# Shaping a minibinder against a RimI-like enzyme

The starting design is a 65-residue minibinder that meets its target, the ribosomal protein S18 acetylase RimI-like enzyme from Paenibacillus, with a strand and a helix. All structures and outcomes here come from computation, not from experiment.

Target sequence: MEREIIQVTHDNKDLHELIRKLDEDLAERYSNPDDVFTVDFSDPKVKDMIFMVAYLGGTPVGCGAIRPLDEESAELKRFYVDPGFRRQGIAGAVLSALEDQAVAMNRRIMRLEAGAPQPEALRFYASKGYYEIDRFGEYTDCESSLCYEKVL

Starting design: QDPIIIRLLDENGEPLPPVVFPEDASPEIVKASLREQAERTDDPAYRRFILFRLRRVEAAEAEEQ

Predicted complex (target, then binder):
Amino acid sequence: MEREIIQVTHDNKDLHELIRKLDEDLAERYSNPDDVFTVDFSDPKVKDMIFMVAYLGGTPVGCGAIRPLDEESAELKRFYVDPGFRRQGIAGAVLSALEDQAVAMNRRIMRLEAGAPQPEALRFYASKGYYEIDRFGEYTDCESSLCYEKVL
Amino acid sequence: QDPIIIRLLDENGEPLPPVVFPEDASPEIVKASLREQAERTDDPAYRRFILFRLRRVEAAEAEEQ
Repeated sequence: MEREIIQVTHDNKDLHELIRKLDEDLAERYSNPDDVFTVDFSDPKVKDMIFMVAYLGGTPVGCGAIRPLDEESAELKRFYVDPGFRRQGIAGAVLSALEDQAVAMNRRIMRLEAGAPQPEALRFYASKGYYEIDRFGEYTDCESSLCYEKVL
Repeated sequence: QDPIIIRLLDENGEPLPPVVFPEDASPEIVKASLREQAERTDDPAYRRFILFRLRRVEAAEAEEQ
């Protein structure tokens, strides 16, 4: 079955349906909704982000995005793979494609946040070489946030 | 095995030619495929993306040795 990872514009309908599923999953995991950080698509800085959607046989099954943080680093955002399609290498392929895009924009570090309510995500990132760092940016005062980075 | 196909956009939001990654191929086959794809394109953004992936494949091999 053909596997495609497609860079999409911020208004892509498949992207937004996957983001909706991600938000539903996070809402079930977090007791305090203020601990869930999203992307505001009305922010003009969305134009600086790169979005990708993964398709399996034409079905959208996963997504992710990156945004610049500073001159050396980018941040992984909105990373999600539909649970019915996990363990088929989709998550790793989307992450690798986004890491390549960060390198192409001259960022040598990828950073991310995931909370303790997401233990499978934390295990996944650790398996891909991400290590824990101090909280950064908007996460600085969020006690449930765990922050990670990887040198690309 | 079906390859992984990467489809990117240029600076104007227009599609670039796809990048094709052979599934379950040896690192030597993957590298040869990426080099050929980089040589066949006239698009600098597409070539740059392919060359970045090629360098990451090479770095992963060096760490295993």

The binder's first strand pairs with the target's N-terminal strand: binder Ile5 and Arg7 form backbone hydrogen bonds along the stretch from target Arg3 to Gln7. The binder's second helix lies against a target helix, placing Phe49, Phe52, Arg53 and Arg56 around target Asp100. Each round mutates the working design, the best so far, and is compared with it.

## 1. Arg7Met + Arg48Phe

Besides pairing with the target strand, binder Arg7 forms a salt bridge with target Glu4 and packs on target Ile6. Binder Arg48 only grazes target Ala104.

The variant ranks far lower, and the model cannot place it confidently. Methionine cannot keep the salt bridge, a plausible cost, but either mutation could be responsible.

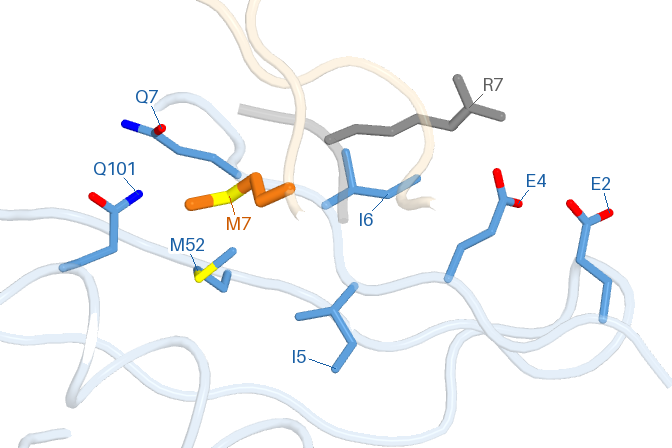
Arg7Met, with the variant laid onto the earlier pose near target Glu4 and Ile6; the old side chain is gray, the new one orange and target residues blue. In every panel, a dashed line is a polar contact in that particular model; the text counts only contacts that most of the models share.

## 2. Leu8Ile + Phe52Trp + Arg53Lys

Binder Leu8 brushes target Gln7, Met52 and Gln101, and binder Phe52 rests on target Val103. Binder Arg53 hydrogen-bonds to target Ser96 and forms a salt bridge with Asp100.

Predicted affinity decreases sharply, and no reliable pose emerges. Each swap keeps its chemical class but changes shape, which may be enough to spoil a close fit.

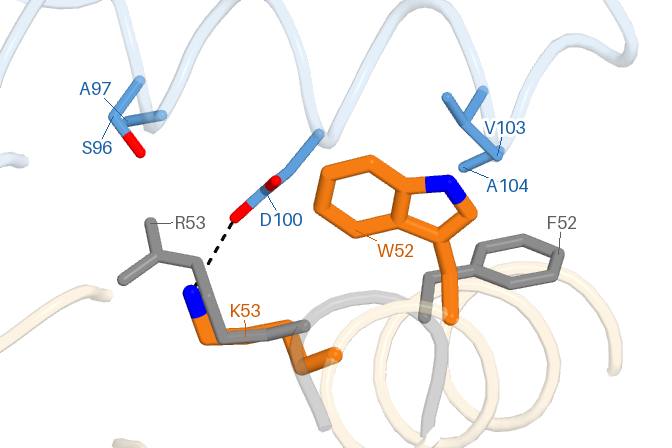
Phe52Trp and Arg53Lys beside target Ser96, Asp100 and Val103.

## 3. Arg7Gln + Phe49Asn

The binder's salt-bridging Arg7 changes together with Phe49, which packs against target Asp100 and Gln101.

The calculation strongly disfavors the pair and leaves its placement uncertain. As in round 1, losing the positive charge opposite target Glu4 is a suspect, though again a second mutation clouds the reading.

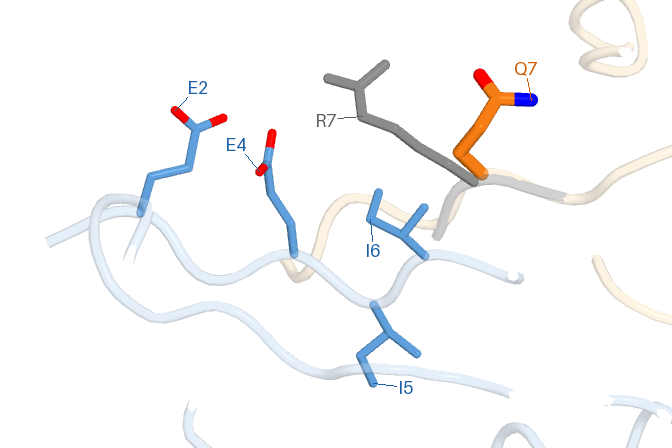
Arg7Gln near target Glu4 and Ile6.

## 4. Leu8Tyr

Binder Leu8, in the loop just after the strand, makes only glancing contact with target Gln7, Met52 and Gln101.

By the model, this variant is much less likely to bind, and it has no dependable pose. Such light contacts do not explain the drop. Leucine's particular shape may support the binder's fold or fit a confined space.

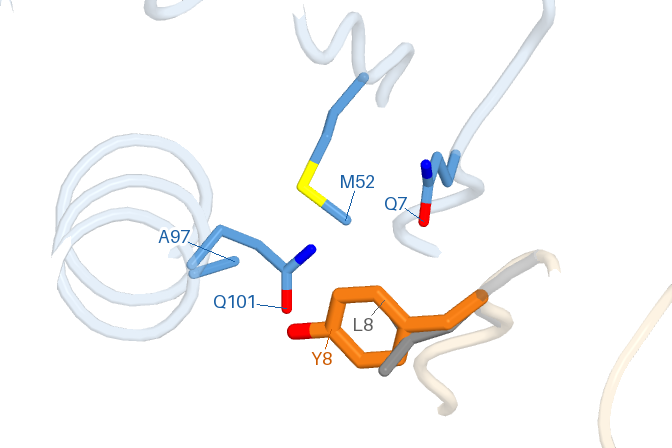
Leu8Tyr near target Gln7, Met52 and Gln101.

## 5. Glu23Asp

Binder Glu23 reaches from a loop to form a salt bridge with target Arg3.

The ranking is essentially unchanged, so the working design stays. Aspartate keeps the bridge, suggesting that the loop can accommodate a shorter acidic side chain.

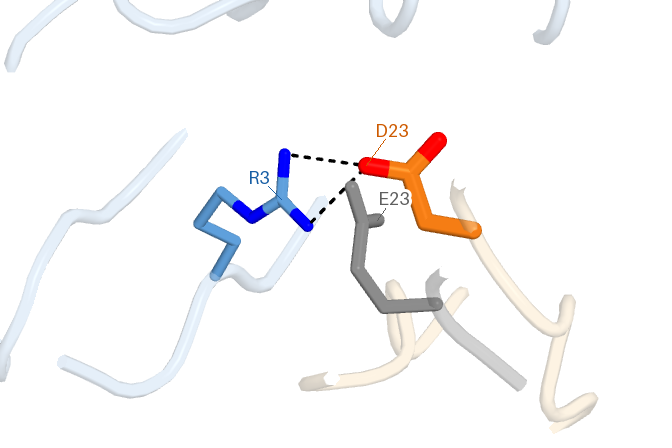
Glu23Asp and target Arg3.

## 6. Ile6Trp

Binder Ile6 sits in the pairing strand and packs on target Ile5.

The variant falls far down the ranking, without a trustworthy pose. Tryptophan's large ring system probably does not fit where the binder's strand meets the target.

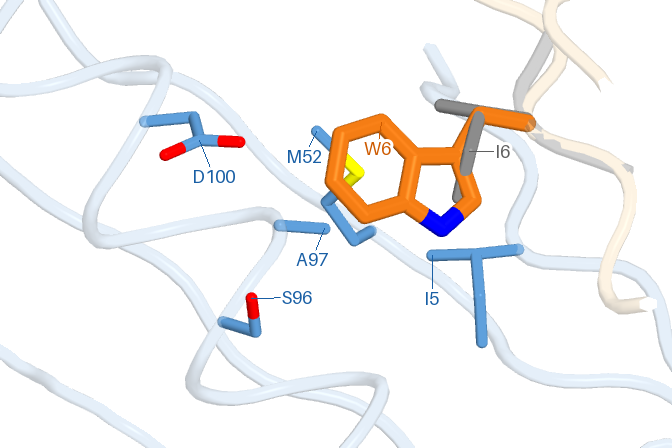
Ile6Trp near target Ile5, Met52 and Ala97.

## 7. Leu9Lys + Phe49Arg + Arg53Ile

Binder Leu9 packs on target Gln7 and hydrogen-bonds to it through the backbone. Binder Phe49 and Arg53 both lean on target Asp100, the arginine also pairing with its charge.

A large decrease in predicted affinity follows, and the pose becomes uncertain. Two hydrophobic residues gain charge while a salt-bridging one loses it, so several explanations compete.

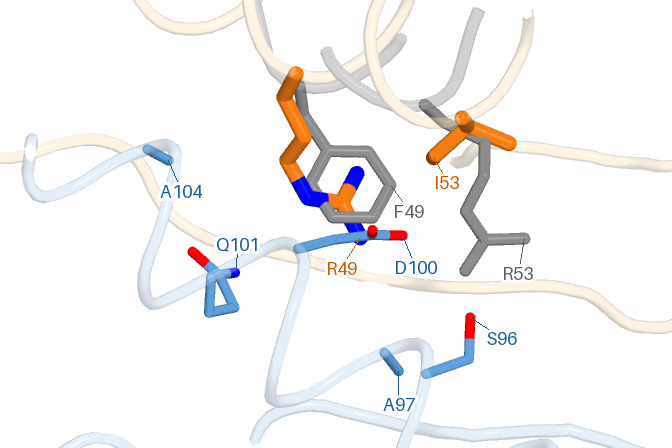
Phe49Arg and Arg53Ile beside target Ser96, Asp100 and Gln101.

## 8. Phe49Ser + Arg56Asn

Binder Phe49 covers target Asp100 and Gln101. Binder Arg56 forms salt bridges with target Glu99 and Asp100 and hydrogen-bonds to the Ser96 backbone, but lies near the like charge of Lys150.

The calculation has no clear preference, and the pair is not kept. Ser49 still touches target Asp100, while Asn56 makes no lasting contact. New packing may compensate: binder Leu8 meets target Gln101, and binder Ala45 and Arg48 meet target Ala104. Repulsion from target Lys150 may also have been offsetting the arginine's salt bridges.

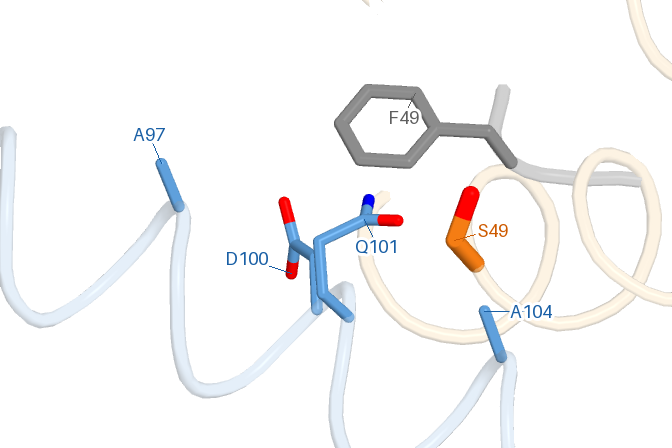
Phe49Ser beside target Asp100, Gln101 and Ala104.

## 9. Ile6Val

Binder Ile6, which lies against target Ile5, is shortened by one carbon.

Predicted affinity holds about level, and isoleucine stays. Valine preserves the packing, and binder Ile4 now touches target Ala93. Together with round 6, this suggests a position suited to compact, β-branched side chains, which are also good strand formers.

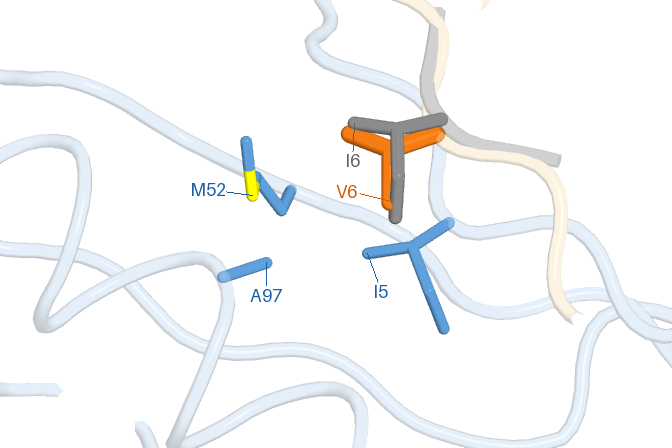
Ile6Val near target Ile5, Met52 and Ala97.

## 10. Asp2Glu + Leu9Val + Phe52Asp

Binder Asp2 packs on target Met1 and hydrogen-bonds to its backbone. Binder Leu9 contacts target Gln7, and binder Phe52 contacts target Val103.

This combination is heavily disfavored by the calculation, which finds no convincing pose. Asp52 would bring a negative charge close to target Glu99 and Asp100, a possible cause that is not tested alone.

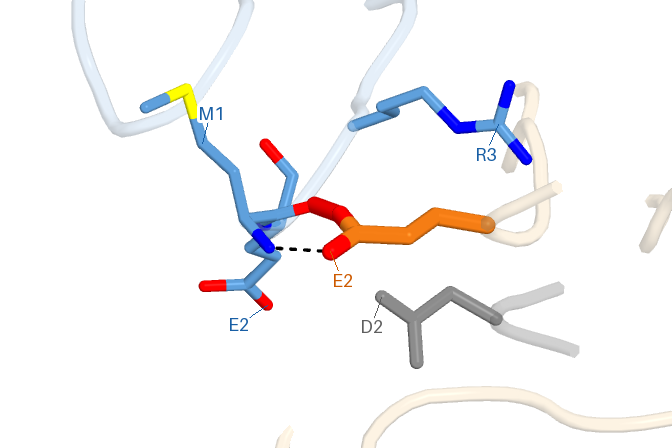
Asp2Glu near target Met1, Glu2 and Arg3.

## 11. Leu8Phe + Glu23Ser + Phe52Tyr

These mutations replace the binder's lightly touching Leu8, its salt-bridge partner for target Arg3, and its ring on target Val103.

The variant ranks lower, and its placement is unreliable. Another replacement of Leu8 makes that position a suspect, though the lost acid or the added hydroxyl could also contribute.

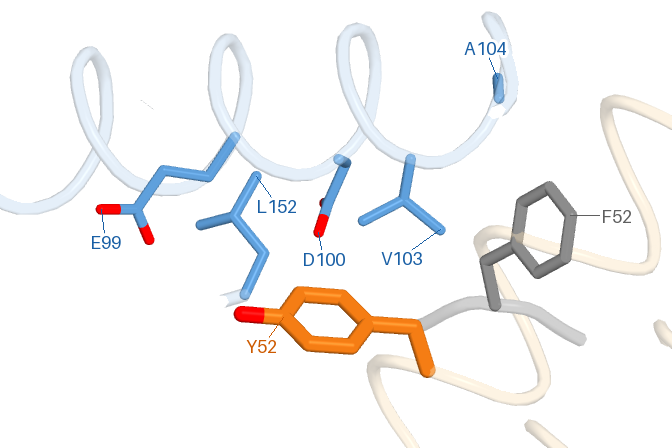
Phe52Tyr among target Glu99, Asp100, Val103 and Leu152.

## 12. Ile29Val + Phe52His

Binder Ile29, in the first helix, has no persistent target contact. Binder Phe52 packs on target Val103.

Predicted affinity increases greatly, and this becomes the working design. His52 keeps the contact with target Val103, adds packing on Leu152 and hydrogen-bonds to Asp100. Binder Ala45 and Arg48 now pack on target Ala104, with Arg48 also reaching Asn106.

Histidine's small, polar ring seems suited to a spot where hydrophobic side chains border an acid, which the larger rings and the aspartate tried earlier may match less well. Val29 remains off the interface, but an indirect contribution cannot be excluded.

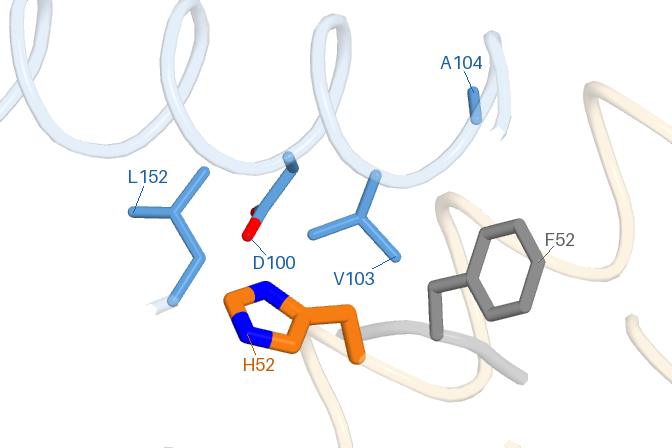
Phe52His with target Asp100, Val103 and Leu152.

## 13. Ile4Leu

In the working design, binder Ile4 packs on target Arg3 and Ile5.

The model finds the leucine variant more likely to bind, and it is carried forward. Leu4 touches the same residues, while binder Pro3 gains a backbone hydrogen bond with target Arg3. Moving the side chain's branch point may let the end of the strand settle more closely.

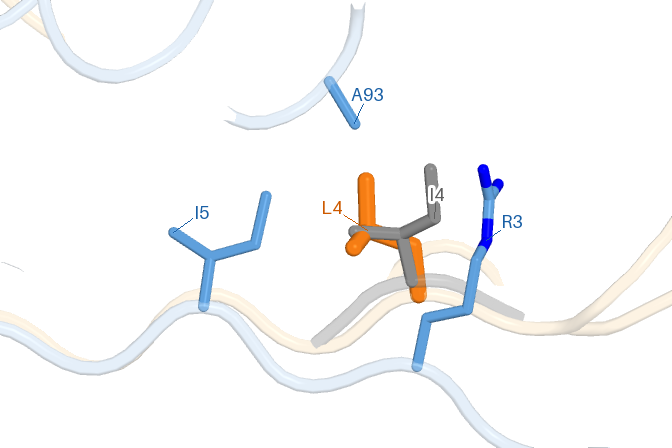
Ile4Leu against target Arg3 and Ile5.

## 14. Leu8Gln + Arg48Asp + Arg56Val

Binder Leu8 still only skims the target. Binder Arg48 now packs on and hydrogen-bonds to target Asn106 and the Ala104 backbone, and binder Arg56 engages target Ser96, Glu99 and Asp100.

The variant ranks much lower, with no well-defined pose. Since losing Arg56 is tolerated in round 8, suspicion leans toward the other mutations, although valine is also a poor helix former.

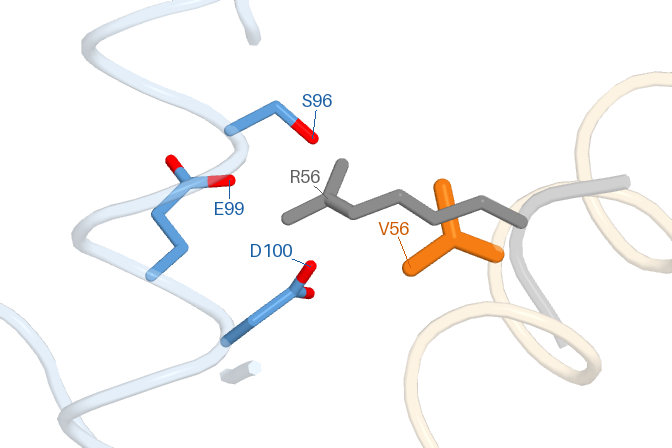
Arg56Val near target Ser96, Glu99 and Asp100.

## 15. Asp2Glu + Glu39Ala + Arg56Gln

Binder Asp2 hydrogen-bonds to the target Met1 backbone and packs on Arg3. Binder Glu39 has no regular target partner, while Arg56 bridges to target Glu99 and Asp100.

There is little change in predicted affinity, so none of these is kept. Binder Glu2 retains the old contacts, adding packing on target Met1 and a backbone hydrogen bond to Arg3. Neither Ala39 nor Gln56 holds a contact, but binder His52 gains packing on target Glu99. Arg56 again appears replaceable, at least alongside other changes.

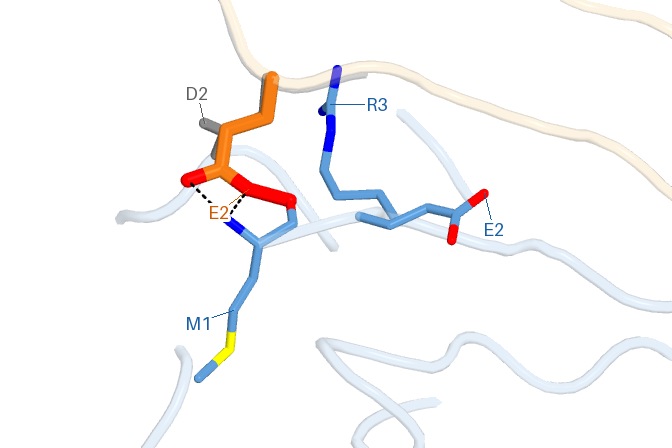
Asp2Glu beside target Met1 and Arg3.

## 16. Asp2Ile

Binder Asp2, with its contacts to target Met1 and Arg3, now changes alone.

The two designs rank about equally, and aspartate remains. Isoleucine gives up the hydrogen bond to target Met1 but packs on target Glu2 and Arg3, and its backbone hydrogen-bonds to Arg3. This end of the binder seems able to trade polar contact for packing.

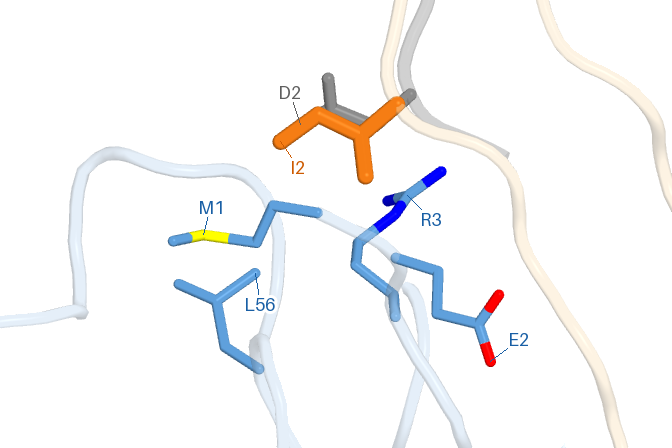
Asp2Ile near target Met1, Glu2 and Arg3.

## 17. Pro22Tyr + Thr41Ser + Ala62Glu

Binder Pro22 and Thr41 lie in loops, and Ala62 lies in the second helix. None holds a contact with the target.

The calculation favors this variant, making it the working design. The new side chains also stay off the interface. Binder Glu23 regains its salt bridge with target Arg3, while binder Pro3 loses its backbone hydrogen bond there. Replacing the neighboring proline may reposition Glu23, but the contacts do not settle which mutation helps.

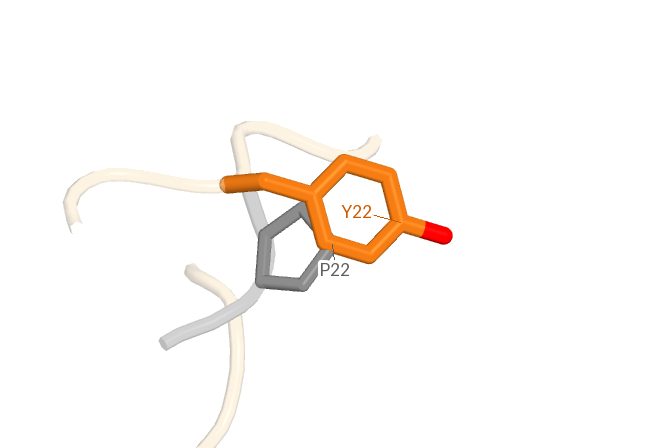
Pro22Tyr, with the old binder laid onto the new pose and no target residue close enough to draw.

## 18. Arg48Leu

Binder Arg48 packs on target Ala104 and Asn106, hydrogen-bonding to Asn106 and to the Ala104 backbone.

By the model, leucine is about as likely to bind, so arginine is retained. Leu48 keeps only the packing on target Ala104. The hydrogen bonds therefore seem to add little, perhaps because water competes for them at the interface's edge.

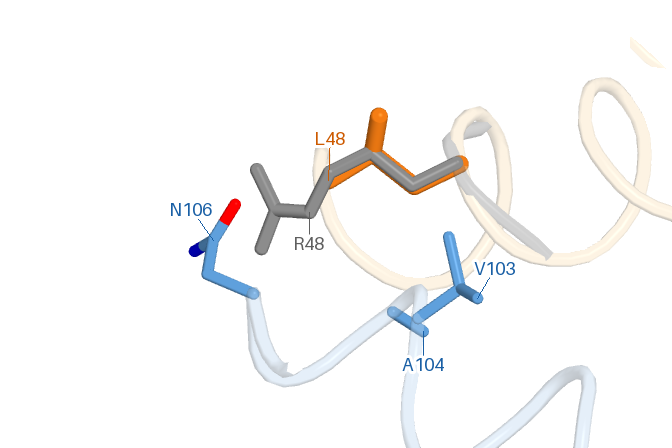
Arg48Leu near target Val103, Ala104 and Asn106.

## The final design

The best design is the one from round 17, carrying Ile4Leu + Pro22Tyr + Ile29Val + Thr41Ser + Phe52His + Ala62Glu. It ranks far higher than the start, and its predicted interface is confident.

Final design: QDPLIIRLLDENGEPLPPVVFYEDASPEVVKASLREQAERSDDPAYRRFILHRLRRVEAAEEEEQ

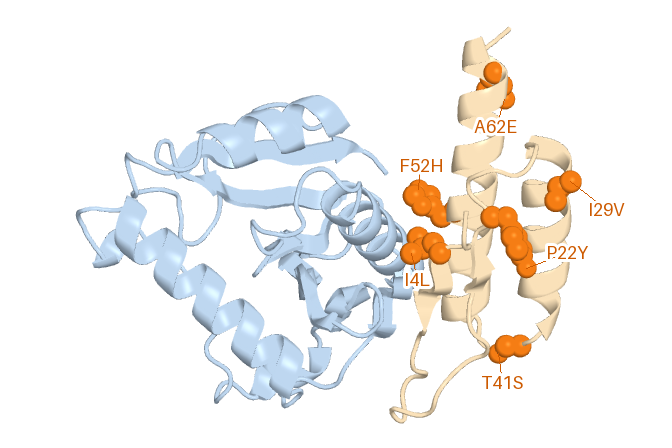
The final complex, with the target pale blue, the binder pale orange and side chains that differ from the start as orange spheres.

## What this target wants

The predictions favor a binder that pairs with the target's N-terminal strand while covering the helix around target Asp100. Along the binder's strand, they favor leucine at 4, backbone pairing through 5 and 7, and isoleucine or valine at 6. Arg7 opposite target Glu4 and leucines at 8 and 9 are best kept, although positions 7 and 9 are only tested in combinations. Either acid at binder position 23 can pair with target Arg3.

On the binder's helix, the predictions favor histidine at 52, introduced together with Val29, where it can both hydrogen-bond to target Asp100 and pack on Val103 and Leu152. Arg53 supplies a complementary charge, and every combination replacing it is disfavored. Binder positions 2, 48, 49 and 56 appear more forgiving, despite their contacts.

The clearest things to avoid are tryptophan at binder position 6 and tyrosine at 8, each strongly disfavored on its own. Larger rings or an acid at 52 also deserve caution, though that evidence comes only from combined mutations.